# Mutating a minibinder against a single-stranded DNA-binding protein

Our starting design was a minibinder of 66 residues, folded into three helices and resting against the strands of its target, the SSB domain of the single-stranded DNA-binding protein from Neisseria meningitidis serogroup B. Every structure and outcome here reflects a computer model's view of the interface, with nothing measured in a lab.

Target sequence: LNKVILIGRLGRDPEVRYMPNGEAVCNFSVATSETWNDRNGQRVERTEWHNITMYRKLAEIAGQYLKKGGLVYLEGRIQSRKYQGKDGIERTAYDIVANEMKMLG

Starting binder sequence: QSAQERFYERFLDALDALSDRLTDEAIAWFRREARAVDFSGYDDIEAAIDNHLNSYVRMMFYDIEN

Folding the sequences together gives this model.
Amino acid sequence: LNKVILIGRLGRDPEVRYMPNGEAVCNFSVATSETWNDRNGQRVERTEWHNITMYRKLAEIAGQYLKKGGLVYLEGRIQSRKYQGKDGIERTAYDIVANEMKMLG
Amino acid sequence: QSAQERFYERFLDALDALSDRLTDEAIAWFRREARAVDFSGYDDIEAAIDNHLNSYVRMMFYDIEN
Repeated sequence: LNKVILIGRLGRDPEVRYMPNGEAVCNFSVATSETWNDRNGQRVERTEWHNITMYRKLAEIAGQYLKKGGLVYLEGRIQSRKYQGKDGIERTAYDIVANEMKMLG
Repeated sequence: QSAQERFYERFLDALDALSDRLTDEAIAWFRREARAVDFSGYDDIEAAIDNHLNSYVRMMFYDIEN
């Protein structure tokens, strides 16, 4: 099973672009936050940024309706791709490809 | 060196690695889009550079596979 579920807020307005093959693509970042008390009893917050890619109709919908600061529910999967740079070192690119989205506010 | 220049250098390295699997039209599109990325307004610039690079590599592979 490869499933990612996120609820978080957008860091910027998404941009929809049309690739040369005609398909829509949309990229944006989603912030999720955790809070806890540290050893001194003080509240600590950590924010994690998740890079999201959407394609086709879902990408167009995201571009029309999602805004910076908006709350979104996402389902998708983690994908990685490997390539070799000029220095001969293999590099891995990670992304979350979303296939379901619901606007929560 | 600006965040955009740092990103673009890494982007070009990735594009070069994948260019023989892309059409000339796709290569031109990716170059144009990547050159226009605006890094103003990010809280964590290093994460922004990494995230944009991941997105462009993802898109290049998507184009190759579809």

Helix 3 supplied most of the interface. Along it, V57 lay against target Y83 and A93, R58 reached across several strand residues, F61 and E65 met target R81, and Y62 sat among target M19, E23 and Y55. From helix 2, W29 covered target Y18, M19 and P20, while helix 1 leaned on target Y83 and K86. This design was our first lead.

## Trial 1: D63→L

D63→L, in helix 3, outperformed the starting design in silico. The aspartate had rested against target M19; leucine kept that contact and also reached target N21. A plausible reading is that a carboxylate, which prefers water, was poorly suited to lying against a nonpolar methionine. This variant became the current lead.

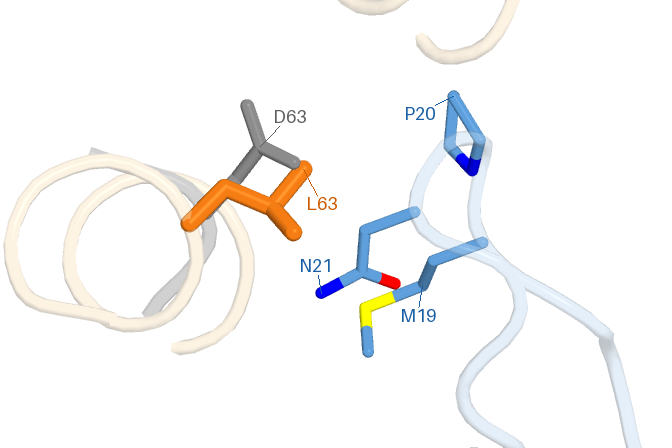
D63→L beside target M19, P20 and N21, with the old side chain in gray, the new one in orange and target residues in blue. The close-ups each come from a single predicted structure, whose polar contacts are dashed; the text follows the consensus of the predictions, so the two can differ.

## Trial 2: L53→G + Y56→R

The helix 3 pair L53→G + Y56→R was computed to be strongly unfavorable. L53 had only grazed target Y83, and Y56 had hydrogen-bonded to target R17 in the starting model. Afterward, the binder could not be placed reliably at all. Glycine may have destabilized the helix, or arginine may have been repelled by target R17, but we cannot separate the two.

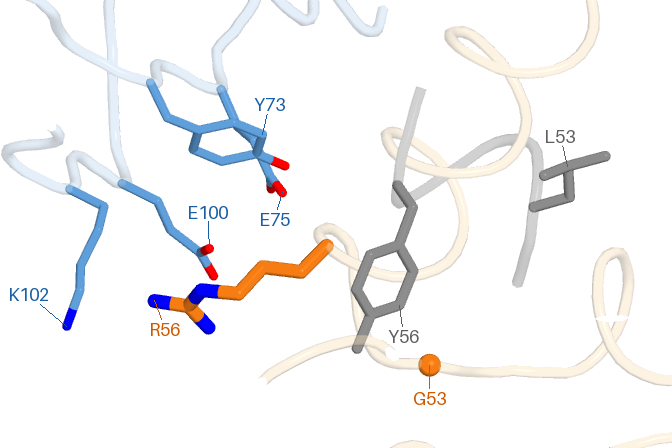
L53→G + Y56→R, with the old binder laid onto the new pose near target Y73, E75, E100 and K102.

## Trial 3: D13→Q

In helix 1, D13→Q was computed to be neutral. Aspartate had touched target G85 and K86 and hydrogen-bonded to the K86 backbone. Glutamine bonded to target R91 instead, while binder D16 picked up the backbone bond. That handover may explain why little changed, and the lead kept D13.

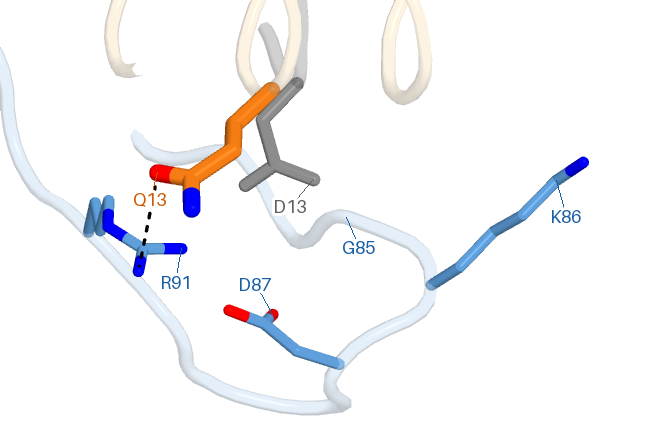
D13→Q with target G85, K86, D87 and R91.

## Trial 4: L63→F

L63→F underperformed the current lead in silico. The ring added target P20 to leucine's contacts with M19 and N21. Elsewhere, however, binder A17, W29 and Y42 lost their packing against target Y83, Y18 and R12, respectively. The local contacts do not explain the decline, though those distant losses might. Leucine stayed.

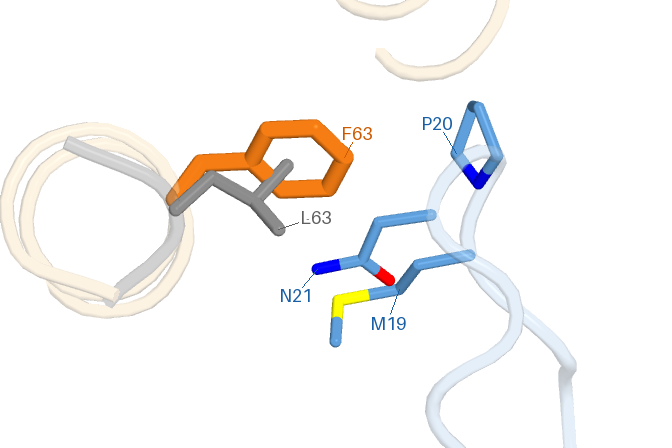
L63→F next to target M19, P20 and N21.

## Trial 5: W29→E + N51→F

Together, W29→E + N51→F underperformed by a wide margin in silico. Tryptophan had spanned target R17 through P20 and hydrogen-bonded to the Y18 backbone, whereas glutamate touched only P20. In helix 3, binder N51 had contacted the target's own N51, and phenylalanine lay instead against target R12, E15, N27, F28 and S29. Binder N54 also lost its bond to the backbone of target Y94. Removing the broad indole ring seems the likelier cause, although this trial did not isolate it. The pair was dropped.

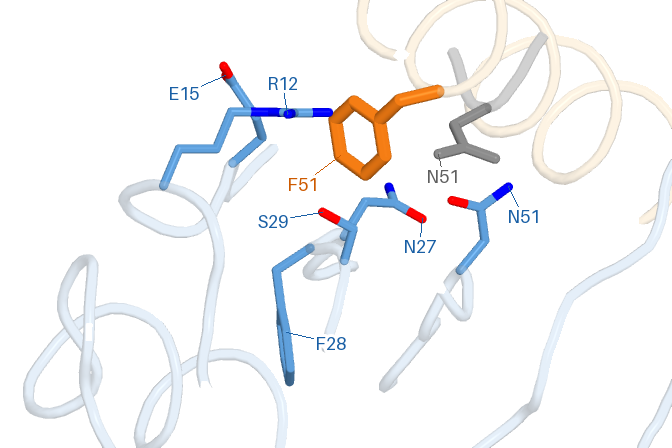
Binder N51→F among target R12, E15, N27, F28, S29 and N51.

## Trial 6: E25→Y + Y62→L

E25→Y + Y62→L was computed to be highly unfavorable and was set aside. Position 25, in helix 2, touched target P20 with either side chain. At position 62, leucine still met target M19 and Y55 but gave up tyrosine's hydrogen bonds to target E23 and R56. The salt bridge from binder E33 to target R17 also disappeared. The contacts cast more suspicion on position 62, but either mutation could have contributed.

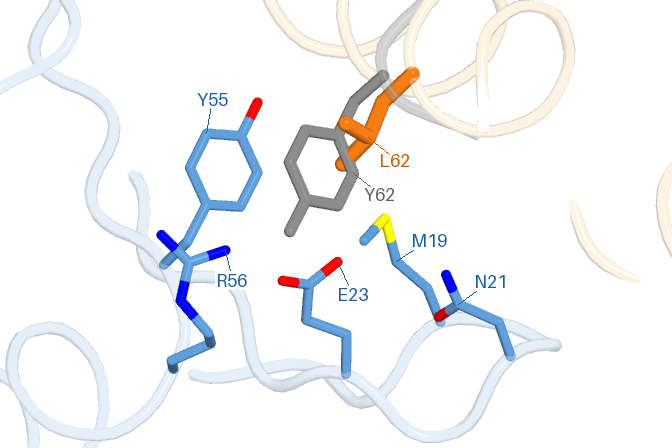
Y62→L with target M19, N21, E23, Y55 and R56.

## Trial 7: N54→V

With N54→V in helix 3, the design matched the current lead in silico. Asparagine had lain against target A93 and Y94 and bonded to the Y94 backbone. Valine, whose side chain cannot form hydrogen bonds, touched target D95 instead. That backbone bond was apparently dispensable here, but with no gain, N54 remained.

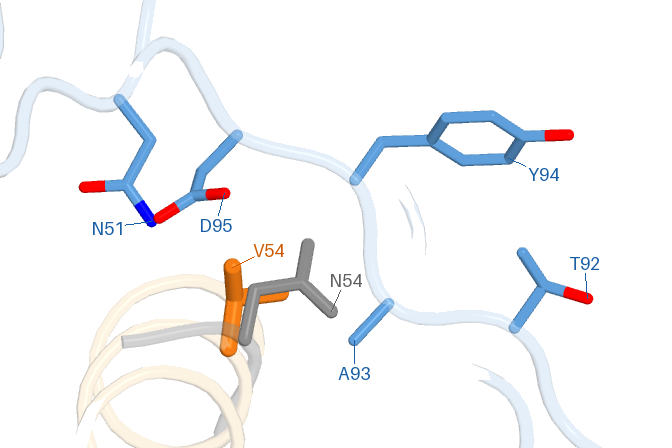
N54→V near target N51, T92, A93, Y94 and D95.

## Trial 8: Y62→L

On its own, Y62→L underperformed heavily in silico. Once again leucine held on to target M19 and Y55 and lost E23 and R56, and this time binder W29 also let go of target Y18. So this mutation alone was enough for a large predicted loss. It suggests that a short, branched side chain cannot span this patch as a large aromatic ring can. The lead retained tyrosine.

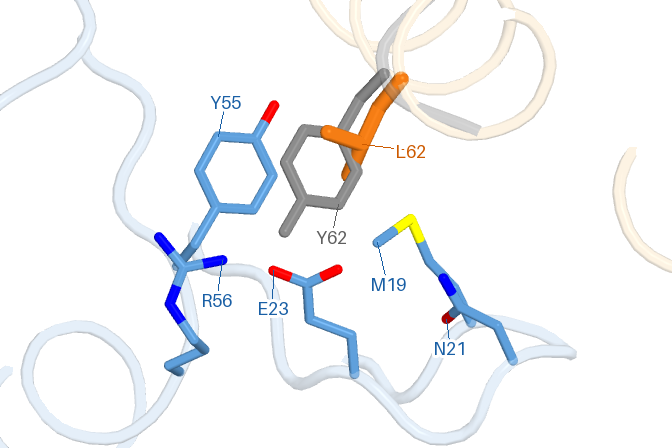
The single mutation Y62→L amid target M19, N21, E23, Y55 and R56.

## Trial 9: R58→P

R58→P, within helix 3, was computed to be favorable. Arginine had contacted target T53, R81 and D95 and hydrogen-bonded to Q79, but it had also held its positive charge close to that of target R81. Proline sat compactly against target R81, A93 and D95. Relief of that repulsion may have outweighed the lost bond.

Proline usually strains a helix, and no other replacement was tried here, so we cannot say that its ring was specifically required. The variant became the current lead, carrying both L63 and P58.

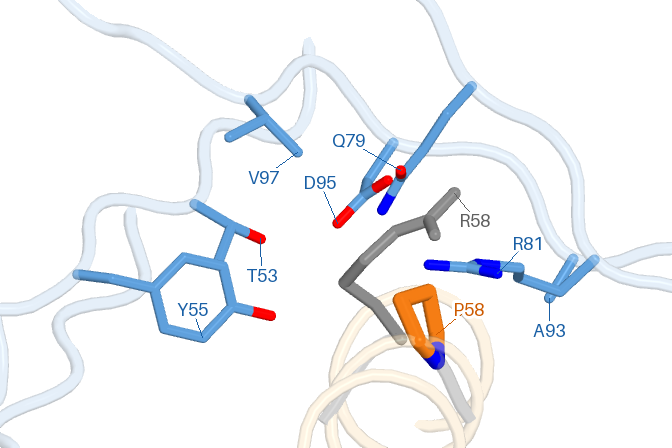
R58→P facing target T53, Y55, Q79, R81, A93, D95 and V97.

## Trial 10: L63→Y

L63→Y made no appreciable difference in silico and was not adopted. Like phenylalanine, tyrosine added target P20 to the contacts with M19 and N21. New hydrogen bonds appeared elsewhere, including binder Y42 to target R12 and binder N66 to target R56. The local contacts do not tell us why the two rings fared differently, and the lead had changed between those trials.

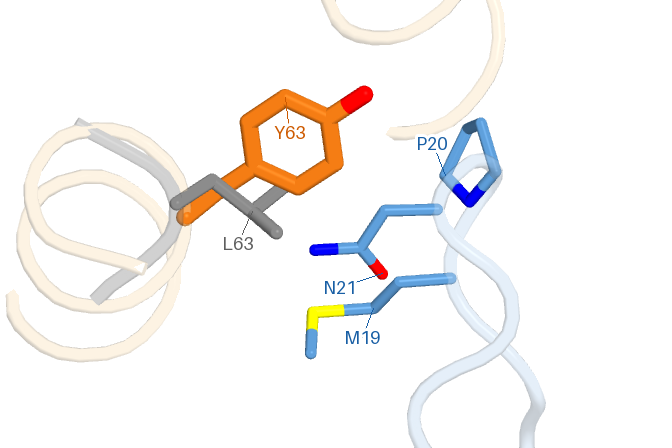
L63→Y alongside target M19, P20 and N21.

## Trial 11: F61→L

The helix 3 mutation F61→L was computed to be very unfavorable. Both side chains touched target R81, so the identity of the partner does not explain it. An aromatic face can interact with arginine's flat, charged group in a way leucine cannot, which may be the difference. Helix 1 also lost contacts with target Y83 and the K86 backbone. F61 was kept.

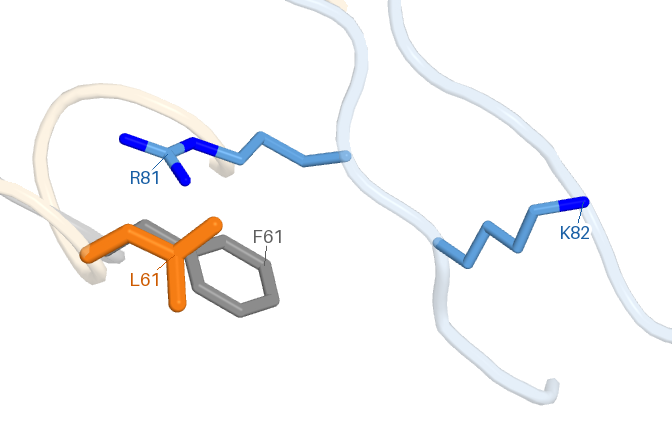
F61→L beside target R81 and K82.

## Trial 12: N51→S + Y62→I

In silico, N51→S + Y62→I greatly underperformed the current lead and was discarded. Serine hydrogen-bonded to target N51, which the binder's asparagine had by then only brushed. Isoleucine kept just target Y55, losing tyrosine's contacts with M19, E23 and R56. The result fits the idea that position 62 needs a large ring, though serine's share is unknown.

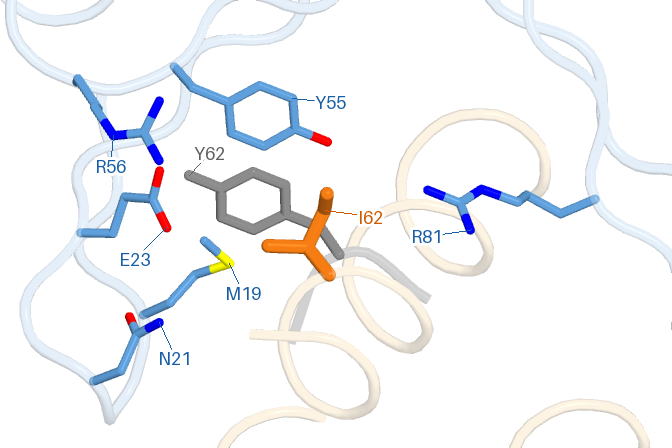
Y62→I with target M19, N21, E23, Y55, R56 and R81.

## Trial 13: D13→E + V57→I

The combination D13→E + V57→I came out level with the current lead in silico. The longer glutamate preserved the contacts with target G85 and K86 and formed a salt bridge with R91, but it also approached the negative target D87. Isoleucine occupied valine's place against target Y83 and A93. Attraction and repulsion may have canceled at position 13. Neither mutation was carried forward.

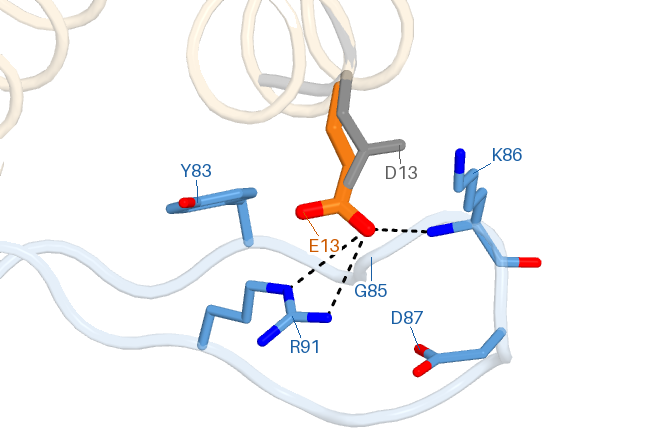
D13→E near target Y83, G85, K86, D87 and R91.

## Trial 14: L63→A

L63→A was computed to be neutral. Alanine gave up leucine's packing against target M19 and N21 and made no lasting contact of its own. This helps us interpret the first trial: if that packing could go at no evident cost, the earlier gain probably came from removing aspartate. Leucine remained in the lead.

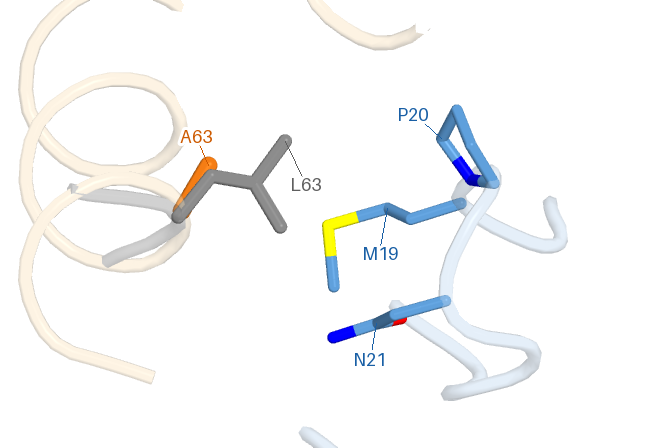
L63→A with target M19, P20 and N21.

## Trial 15: A26→E + N51→F

The design carrying A26→E + N51→F outperformed the current lead in silico and replaced it. In helix 2, glutamate settled against target P20, which alanine had scarcely reached. Phenylalanine exchanged a marginal contact with target N51 for packing across target N27, F28 and S29, plausibly because a flat ring covers a strand surface well.

Neither mutation was tried alone, so the credit belongs to the pair. Still, seeing F51 in a favorable design strengthens the suspicion that W29→E drove the loss in trial 5.

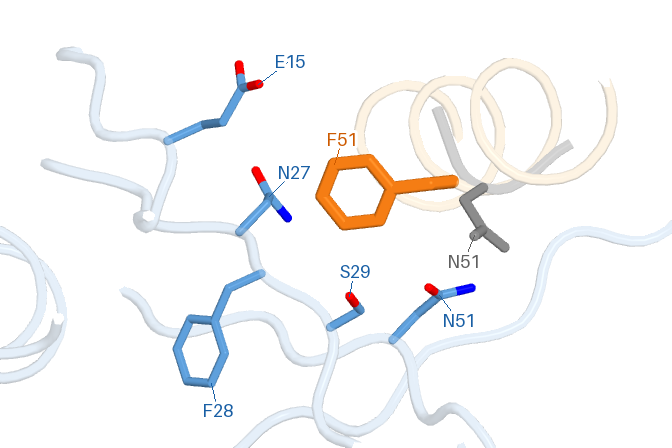
Binder N51→F against target E15, N27, F28, S29 and N51.

## Trial 16: Y42→W + Y62→W

Y42→W + Y62→W performed on a par with the current lead in silico. In the binder's loop, either ring at position 42 rested on target R12. At position 62, tryptophan lacked tyrosine's hydrogen bonds yet still reached target M19, E23, Y55 and R56. Set beside the leucine and isoleucine results, this suggests that aromatic coverage mattered more than those bonds, although the accompanying mutation limits that inference. Both tyrosines stayed.

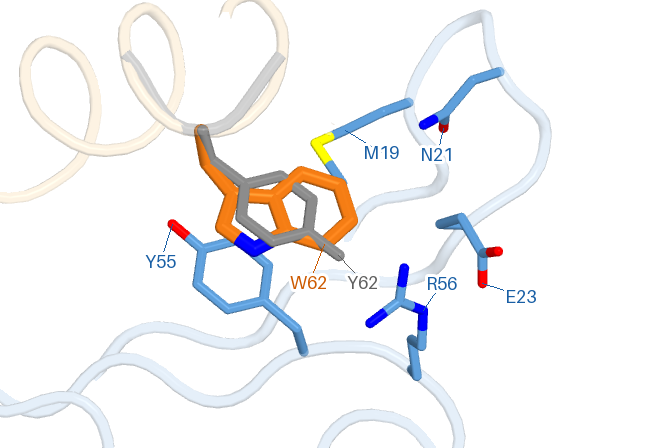
Y62→W among target M19, N21, E23, Y55 and R56.

## Trial 17: Y42→E

The computed effect of Y42→E was negligible. Glutamate replaced the ring's packing against target R12 with a salt bridge to the same residue. An ion pair formed from a loop must compete with water, which may be why it offered no advantage. The mutation was not kept.

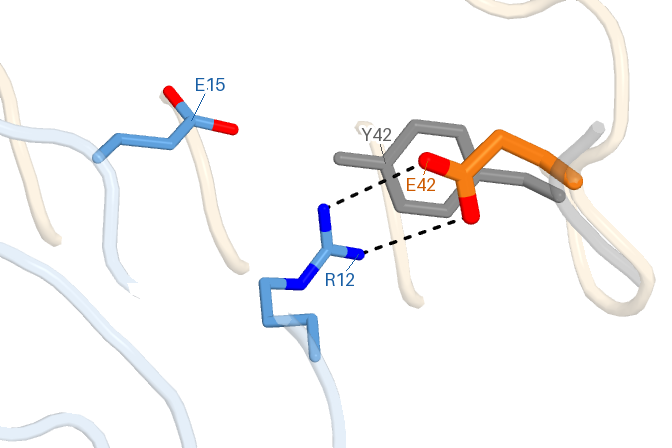
Y42→E beside target R12 and E15.

## Trial 18: S40→D

S40→D, in the same loop, was computed to be neutral. Serine and aspartate alike made only glancing contact with target R12, so the added charge was probably too far away to matter. The lead was unchanged.

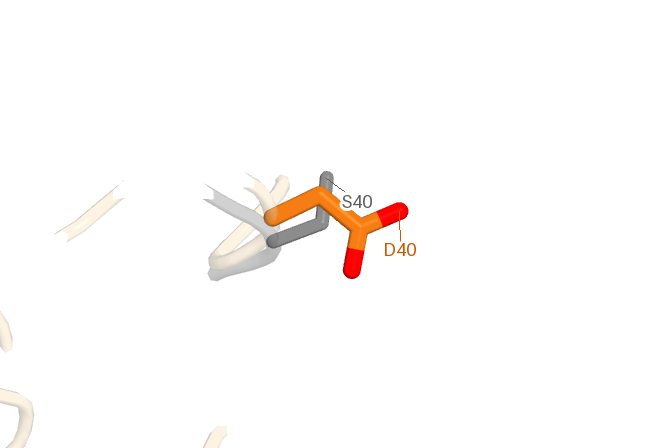
S40→D, with no target residue close enough to be drawn.

## Trial 19: A17→R

In helix 1, A17→R roughly equaled the current lead in silico. Alanine had sat against target Y83, while arginine reached target Q84 and hydrogen-bonded to both its side chain and its backbone. The cost of ordering a long, flexible side chain may have offset those bonds. Alanine was retained.

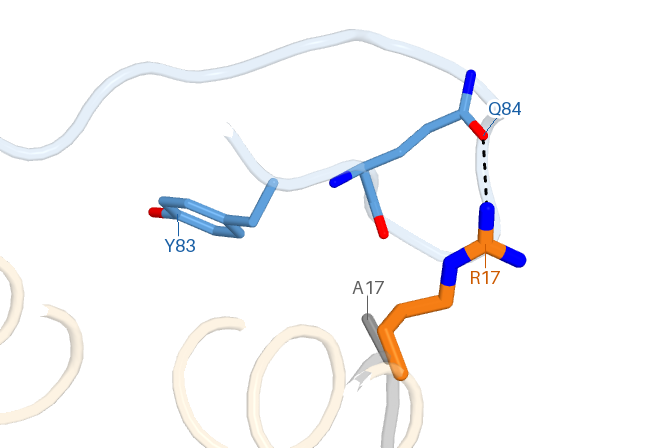
Binder A17→R with target Y83 and Q84.

## A26→E + N51→F + R58→P + D63→L

The best design overall was the lead from trial 15, combining A26→E + N51→F + R58→P + D63→L. It far outperformed the starting design in silico, and its interface was predicted with confidence.

Final binder sequence: QSAQERFYERFLDALDALSDRLTDEEIAWFRREARAVDFSGYDDIEAAIDFHLNSYVPMMFYLIEN

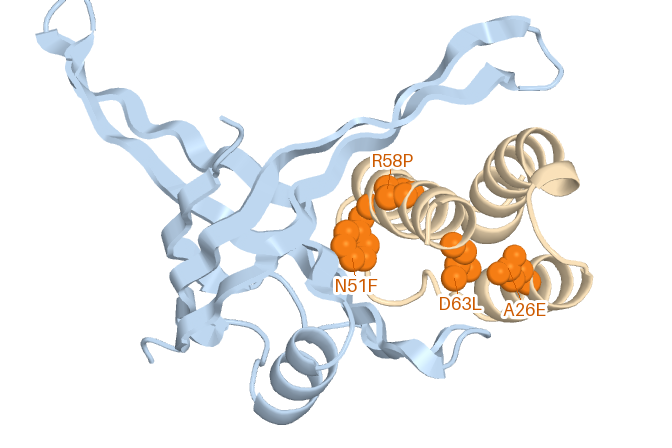
The whole final complex, with the target in pale blue, the binder in pale orange and side chains that differ from the start as orange spheres.

## What this target wants from a binder

The predictions favored aromatic side chains laid across the target's strands. The clearest cases were binder F61 against target R81 and a large ring at position 62, tyrosine or apparently tryptophan, spanning target M19, E23, Y55 and R56. Paired mutations gave less direct support for W29 over target R17 through P20, and for F51 on target N27 through S29 together with E26 at target P20.

They also favored removing poorly placed charges. Compact, uncharged proline was preferred to arginine at position 58, near target R81. At position 63, beside target M19, leucine was preferred to aspartate; alanine and tyrosine did about as well as leucine, while phenylalanine did worse.

The changes to avoid, by these predictions, were branched aliphatic replacements at positions 61 and 62, probably glutamate at 29, and glycine at 53 combined with arginine at 56. New hydrogen bonds or salt bridges from binder positions 13, 17 and 42 brought no computed benefit, so the predictions favored preserving the aromatic contacts and relieving mismatched charges over adding polar contacts at the edges.